The target was a methylated-DNA--[protein]-cysteine S-methyltransferase from Methylophaga.

Target sequence: MVFYELGISSLGCLLVARNNRAICFVALADDPDLLVEHLQEKYPHAKQQQNDTLLTSYLIRILNYIESPKGELDLPIEMEGTTFQKSVWMTLQQVPVGQTRTYTELANMLGKPSAVRAVANACAANSLALLVPCHRIVNKNGTLSGYRWGVERKQILLGREKALLTV

Starting minibinder sequence: SEIKEFVDDNIGAYLPDSILPRFQRRLARATTKKEYQEILRQVGRENPKAREDIAELRKEVEEFDDDQ

In silico complex, binder last:
């Protein structure tokens, strides 16, 4: 059973979904209907739930993090994917706020230095925006690669993270 | 071998966990570039959405020395 809630951030609509144990889906888009469509592609029977105080608390924590990304966002998550995908997503969690890595560096951190293309595909499959920080992976030349939720949002998030390290 | 390790590092990204062991067993027995190429072609058949990625992997395998 998957439940979701929508919120509004400076980066557009935020959708947060949980199962009985943990957060299982986080996404950003301008159109809330698109967010529900993305959620239902993975969890076809997901329901919007009113008065879910736990889900509301997760939503507020993530909304606050979007505006001021200080420290790590320590919320319970559940990863759904292949063993390879989950190993990439766990490795992504090692990239600290305010820092970036290349896909090549991520493949090296994974212990599979020849798997760069495969690693990039796993990043694109990430359904836990912010909590699994695929926005922190950039091209070797420093340009922004794609981001499932929009390159512009990735740029803003990275800028906010770097600005908050100065203190 | 270098080719075997390269293929082993990558095929897990393109196959479901239920199918991957069959390919890993075949990979363990492979000794020639031709065999590695056929394994990659079959991964592409199992995952048609990965066709372009598999083509790039096969291109990289061709760059290894033939004595592998």
């Amino acid at each position: 059973m998957v439940f979701y809630e929508l919120g509004i951030s400076s980066l557009g609509c935020l959708l947060v979904a949980r199962n009985n144990r943990a957060i299982c889906f986080v996404a950003l888009a301008d159109d809330p209907d698109l967010l529900v469509e993305h959620l239902q592609e993975k969890y076809p029977h997901a329901k919007q739930q009113q008065n879910d105080t736990l889900l509301t608390s997760y939503l507020i924590r993530i909304l606050n993090y979007i505006e001021s990304p200080k420290g790590e966002l320590d919320l319970p998550i559940e990863m759904e994917g292949t063993t390879f995908q989950k190993s990439v997503w766990m490795t992504l969690q090692q990239v600290p706020v305010g820092q970036t890595r290349t896909y090549t560096e991520l493949a090296n951190m994974l212990g599979k230095p020849s798997a760069v293309r495969a690693v990039a595909n796993a990043c694109a499959a990430n359904s836990l925006a912010l909590l699994v920080p695929c926005h922190r992976i950039v091209n070797k030349n420093g340009t922004l690669s794609g981001y499932r939720w929009g390159v512009e949002r990735k740029q803003i998030l990275l800028g906010r993270e770097k600005a908050l390290l100065t203190v | 071998s270098e080719i075997k390790e390269f293929v082993d590092d990558n095929i897990g990204a393109y196959l479901p966990d239920s199918i991957l062991p069959r390919f890993q067993r075949r990979l363990a027995r492979a000794t020639t570039k031709k065999e590695y190429q056929e394994i990659l072609r079959q991964v592409g058949r199992e995952n048609p959405k990965a066709r372009e990625d598999i083509a790039e992997l096969r291109k990289e395998v061709e760059e290894f020395d033939d004595d592998q």

All structures and outcomes described here were computed, and none was measured.

## Variant 1

The binder edits D17E, A28F and E56D were predicted to be deleterious relative to the starting design, the first template. Binder loop residue D17 had touched target T82 and hydrogen-bonded to the T83 backbone and side chain. E56 (helix 4) had lain against target R117, while A28 (helix 2) had no lasting contact. The variant could not be reliably placed, perhaps because acid length mattered even with charge conserved.

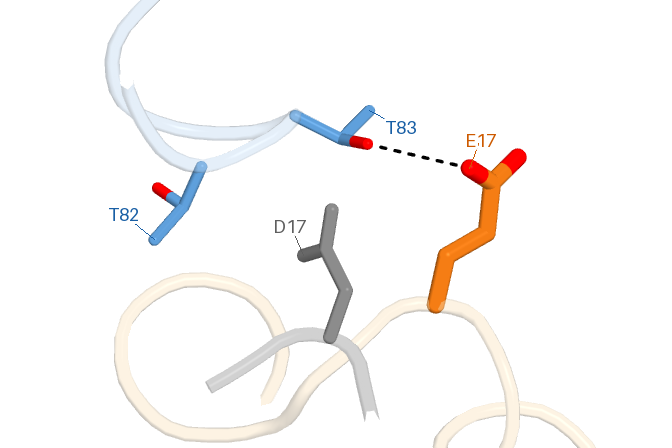
D17E beside target T82 and T83, with the old side chain gray, the new one orange and target residues blue. In every panel, a dashed line is a polar contact in that particular model; the text follows the consensus of the predictions, so the two can differ.

## Variant 2

Combining D8E, Y14F and D17E gave a predicted loss and an uncertain binding mode. In binder helix 1, D8 had only grazed target K112, whereas Y14 had contacted target A118 and hydrogen-bonded to N121. Removing the tyrosine hydroxyl or lengthening D17 could each have disrupted hydrogen bonding.

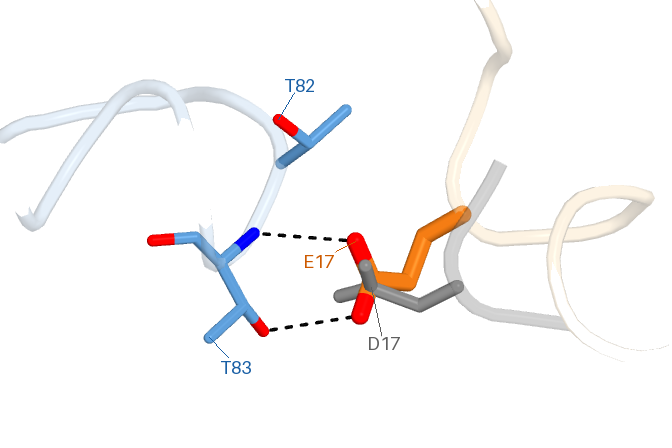
D17E with target T82 and T83.

## Variant 3

A28G was predicted to be neutral and was not retained. Neither alanine nor glycine at this helix 2 position made persistent contact with the target.

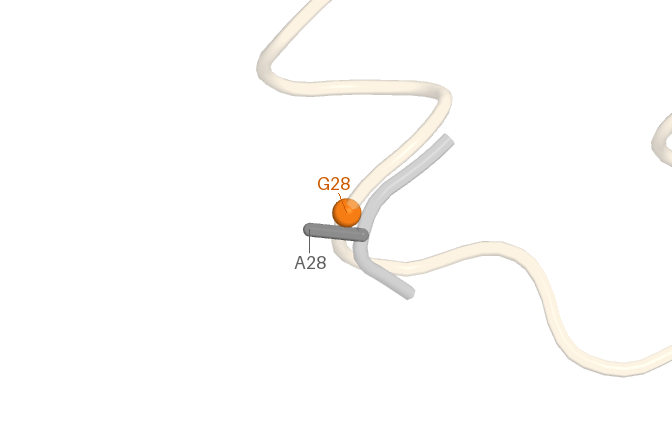
A28G, with no target residue near enough to draw.

## Variant 4

With N10M and E56F, the modelled interface deteriorated. Binder N10 (helix 1) had hydrogen-bonded to the target S114 backbone and rested against A115. Methionine lacks that amide, and phenylalanine at 56 removed a negative charge beside target R117. Either edit might explain why no dependable complex emerged.

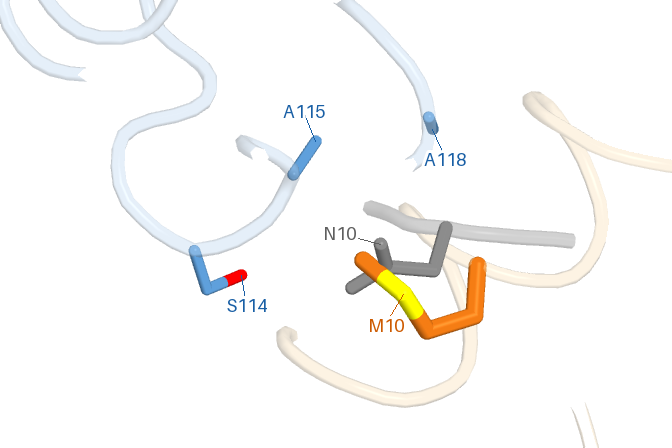
N10M overlaid on the template pose, with target S114, A115 and A118.

## Variant 5

The variant carrying I19L, E56L and D65E was inferior by the score, and its placement was unresolved. Binder I19 (helix 2) and D65 (loop) had no stable target contacts, so suspicion fell on the acid removed beside target R117, although that edit was not isolated here.

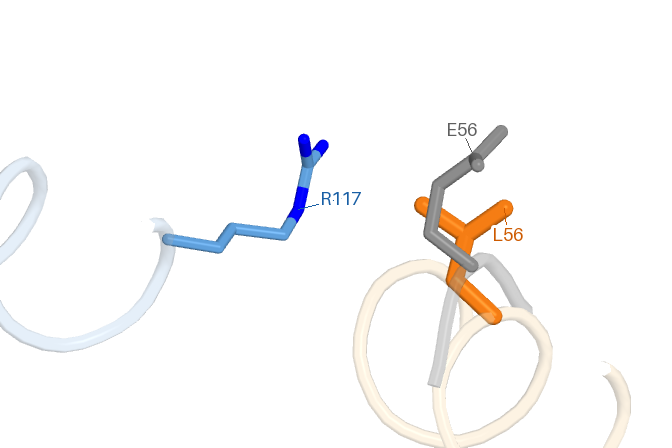
E56L with target R117.

## Variant 6

D17I was expected to reduce affinity. The isoleucine side chain cannot accept the hydrogen bonds that aspartate made with target T83, and the binder no longer adopted a well-defined position. This suggested that D17 was a polar anchor.

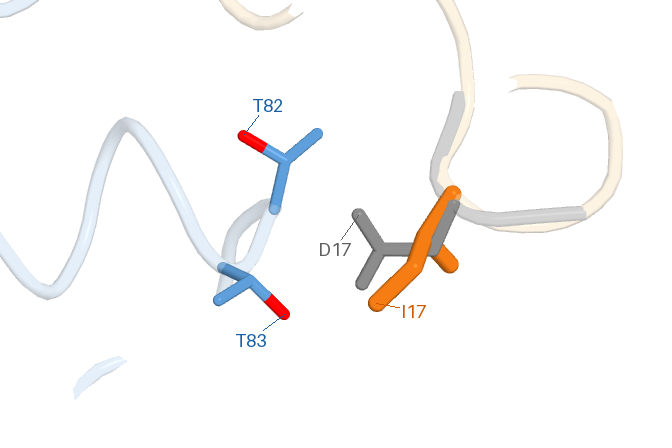
D17I overlaid on the template pose, with target T82 and T83.

## Variant 7

D65P left the modelled interface essentially unchanged, and the template stayed the same. This binder loop position made no consistent target contact as either aspartate or the more rigid proline.

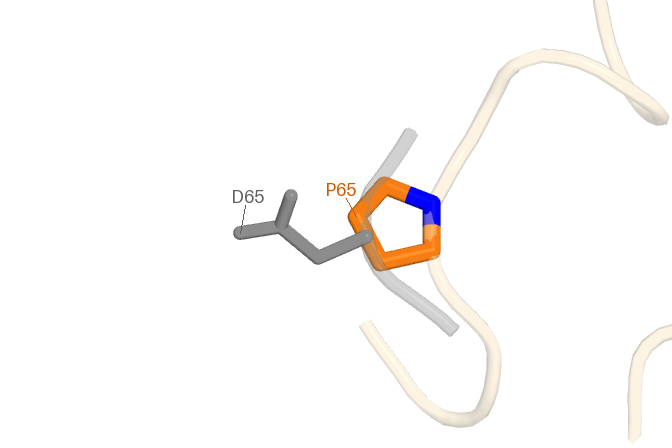
D65P, with no target residue within drawing range.

## Variant 8

D9E was predicted to be beneficial and entered the template. Binder D9 (helix 1) had contacted target K112 and hydrogen-bonded to S114. Glutamate kept both interactions and added a bond to the S114 backbone, plausibly through its longer reach. Binder N10 also gained a hydrogen bond to the target S114 side chain.

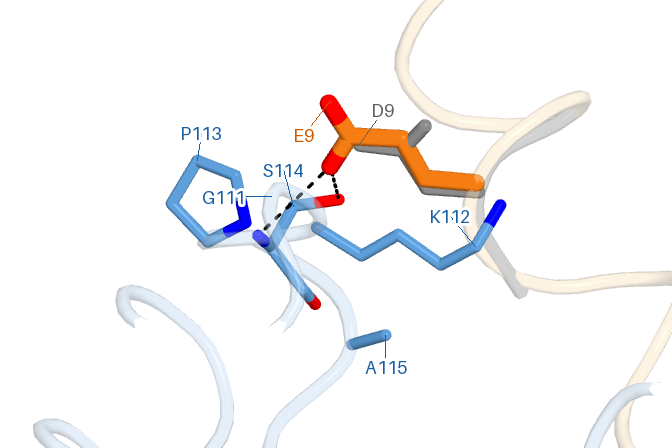
D9E with target residues G111 to A115.

## Variant 9

E9D together with G44L produced a large predicted loss. The reversion shortened the side chain that had reached the target S114 backbone, while binder G44 (helix 3) had made no regular target contact. No reliable complex was obtained, and the two effects could not be separated.

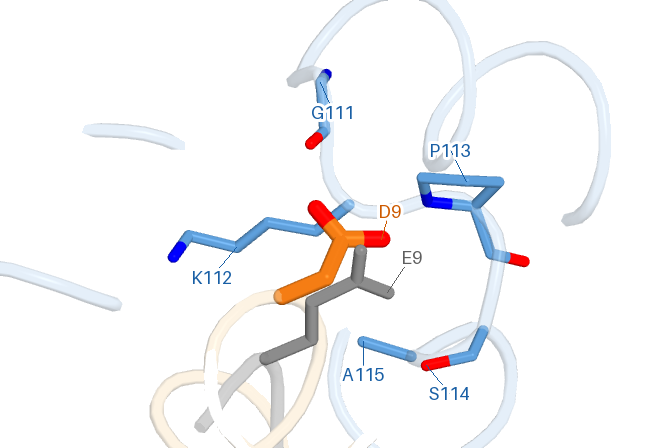
E9D overlaid on the template pose, with target residues G111 to A115.

## Variant 10

E9D, A13G and D65P together were far superior by the score, and all were carried forward. Binder D9 kept its contacts with target K112 and the S114 side chain but lost the backbone bond, and P65 remained uninvolved. Binder A13 (helix 1) had sat against target F84 and A118, which glycine only brushed.

Because E9D reversed a gain and D65P had been neutral, A13G was the likeliest contributor, though it was never tested alone. Removing the methyl group may have let helix 1 settle better, but the contacts themselves did not explain the gain.

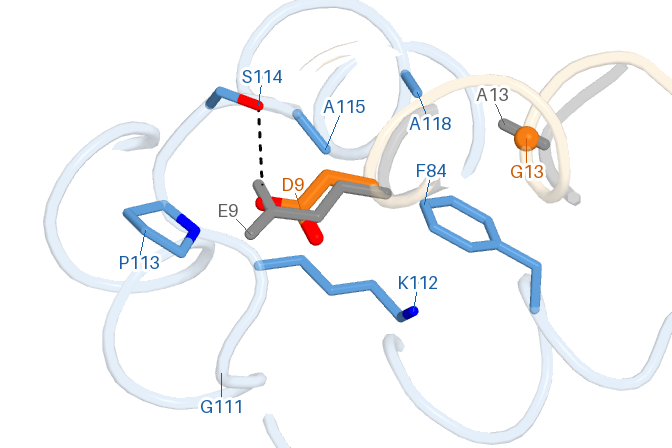
E9D and A13G with target F84, G111 to A115, and A118.

## Variant 11

G44L alone was predicted to be strongly deleterious. Binder G44 had no sustained target contact, so contacts did not account for the variant's uncertain placement. Helix 3 may have lacked room for leucine within the binder's fold, which would also fit variant 9.

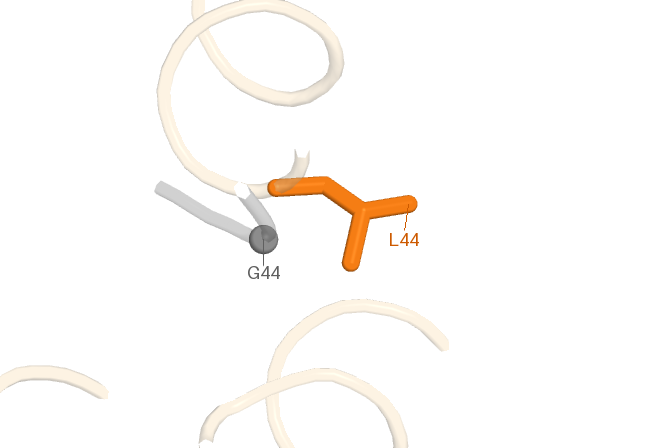
G44L overlaid on the template pose, with no target residue near enough to draw.

## Variant 12

E5M with D53E was expected to reduce affinity greatly, and the binding mode became unclear. Binder E5 (helix 1) had no regular target partner, but D53 (helix 4) had formed a salt bridge with target R117 and a hydrogen bond with N121. The longer acid may have fitted these partners poorly, although E5M could have contributed.

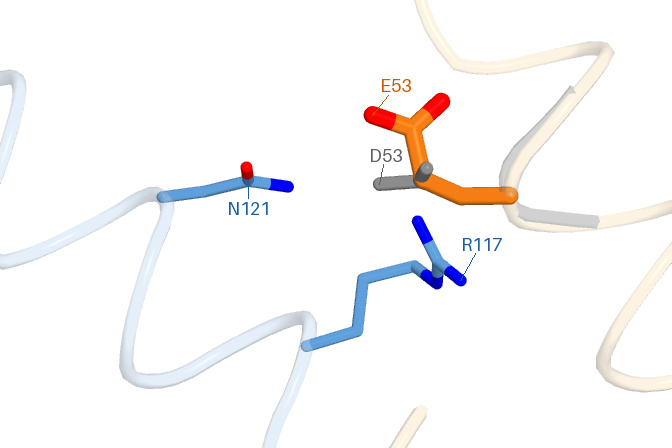
D53E overlaid on the template pose, with target R117 and N121.

## Variant 13

The modelled interface deteriorated sharply with F6R and D53S. Binder R6 (helix 1) lay against target S114 as phenylalanine had. S53 kept the hydrogen bond to target N121 but lost the R117 salt bridge, a plausible cause of the decline. Elsewhere, binder N10 lost its bond to the target S114 side chain, while binder D9 gained a bond to that residue's backbone and contact with target A115.

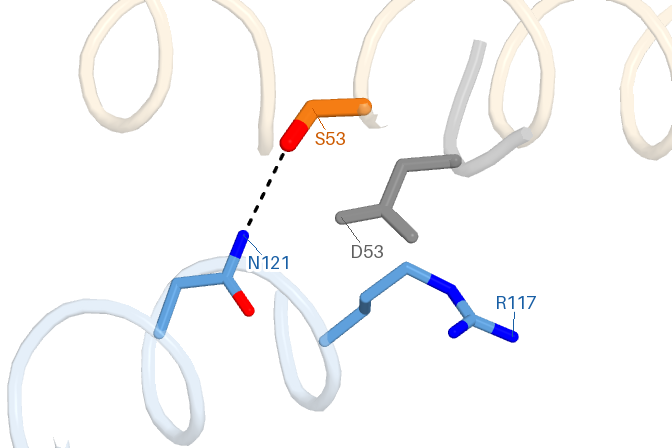
D53S with target R117 and N121.

## Variant 14

The pair D53N and E56R was far inferior by the score. Both binder acids had adjoined target R117. Neutralizing one and reversing the other's charge probably turned attraction into repulsion, consistent with the lack of a well-defined complex.

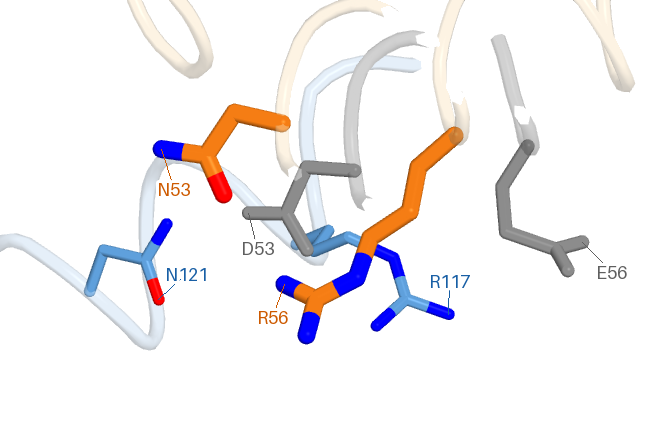
E56R and D53N overlaid on the template pose, with target R117 and N121.

## Variant 15

A28G, Q42S and E56L gave a large predicted loss. Binder positions 28 and 42 (helix 3) had no lasting target contact before or after, and L56 still touched target R117. However, binder D53 lost its bonds to target R117 and N121, and binder N10 its bond to the target S114 side chain, suggesting a disturbance beyond the edited sites.

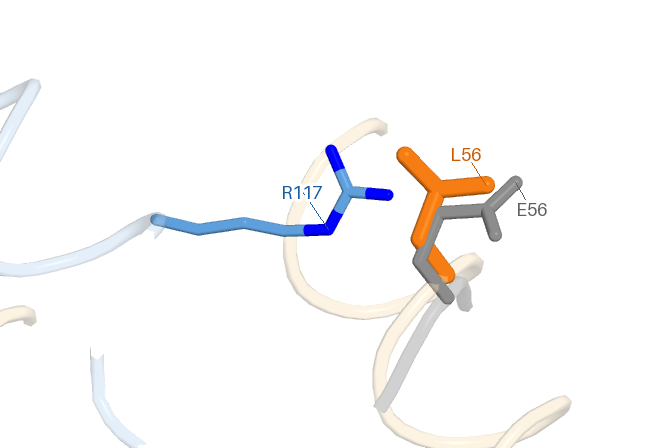
E56L beside target R117.

## Variant 16

D8E, D9E and D17G were jointly predicted to be strongly deleterious, leaving the binder's position uncertain. Binder D8 had no stable contact, and D9E, beside target K112 and S114, had been favorable earlier. The likeliest cause was therefore D17G, which removed the side chain that touched target T82 and hydrogen-bonded to T83.

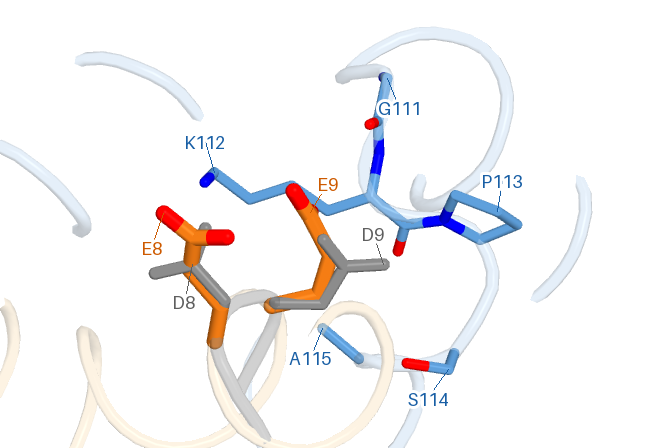
D9E and D8E overlaid on the template pose, with target residues G111 to A115.

## Variant 17

E56L alone was expected to reduce affinity substantially. Binder E56 had rested against target R117, and the leucine variant could not be placed dependably. In this template, the negative charge may have helped hold helix 4 near the arginine.

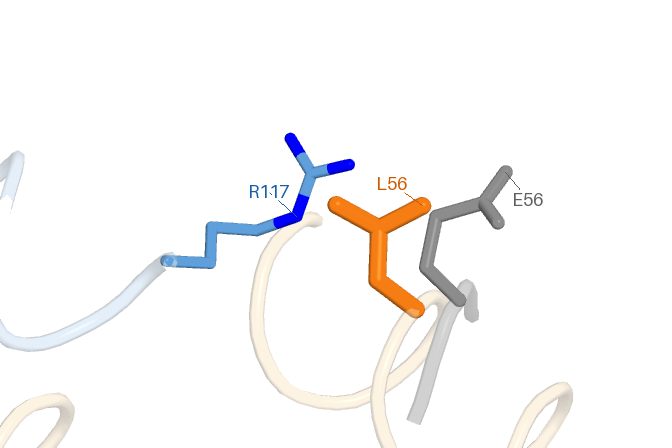
E56L overlaid on the template pose, with target R117.

## Variant 18

With N10L and G13M, the modelled interface deteriorated severely and no clear binding mode remained. Leucine could not reproduce the hydrogen bonds from binder N10 to target S114, and methionine may have crowded target F84 and A118. Neither effect was isolated.

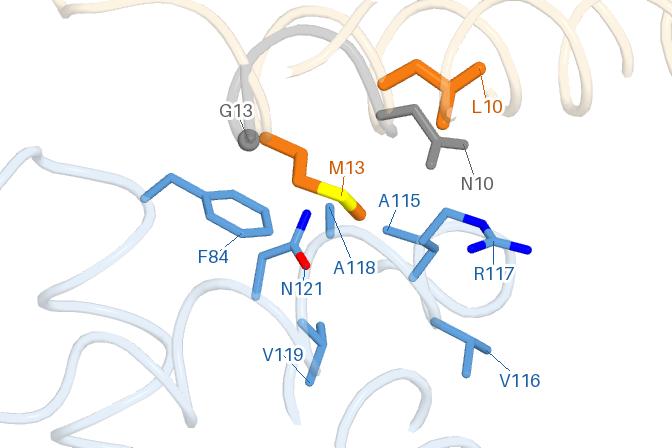
G13M and N10L overlaid on the template pose, with target F84, A115 to V119, and N121.

## Variant 19

E5K with E56L yielded a predicted gain, and both edits were retained. Unlike E5, binder K5 engaged the target, hydrogen-bonding to the G111 backbone. L56 kept the contact with target R117, while binder N10 lost its bond to the target S114 backbone.

Only E5K distinguished this variant from variant 17, so lysine accounted for the reversal, perhaps by giving helix 1 an extra tether through its long, amine-tipped side chain. Whether L56 helped or was merely tolerated alongside K5 remained untested.

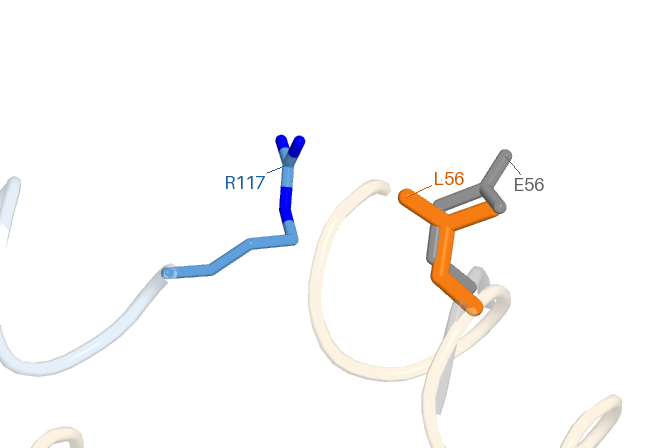
E56L next to target R117.

## Final design

Variant 19 was the best overall and far superior to the start by the score, with a confidently predicted interface. It carried E5K, A13G, E56L and D65P.

Final sequence: SEIKKFVDDNIGGYLPDSILPRFQRRLARATTKKEYQEILRQVGRENPKAREDIALLRKEVEEFPDDQ

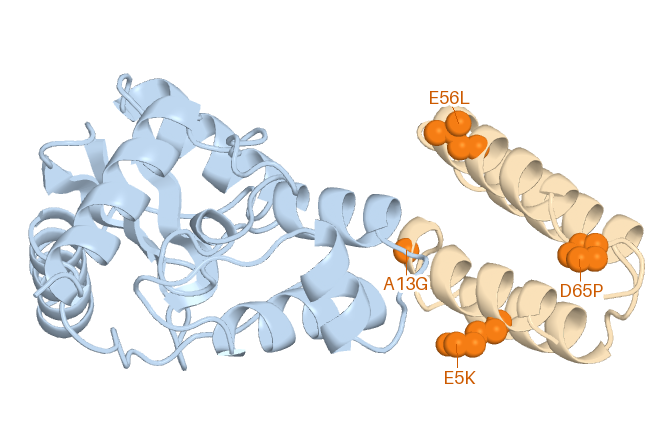
The final complex, with the target pale blue, the binder pale orange and side chains differing from the start as orange spheres.

## What the predictions favored

The predictions favored two short acidic anchors on the binder: D17 for hydrogen bonds to target T83, and D53 for target R117 and N121. Every variant altering either was inferior, even with glutamate, although only D17I was tested alone.

Along binder helix 1, the target loop was best met by mostly polar side chains, with K5 at target G111, an acid at position 9 beside target K112, and the N10 amide at target S114. The binder aromatics F6 and Y14 lay against target S114 and A118, respectively. The best designs had glycine at position 13, opposite target F84 and A118.

Binder position 56 contacted target R117 as glutamate or leucine, but leucine accompanied a predicted gain only with K5. The predictions argued against leucine at binder position 44 and, on the weaker evidence of combined edits, against hydrophobic residues at 10, bulk at 13 and positive charge facing target R117.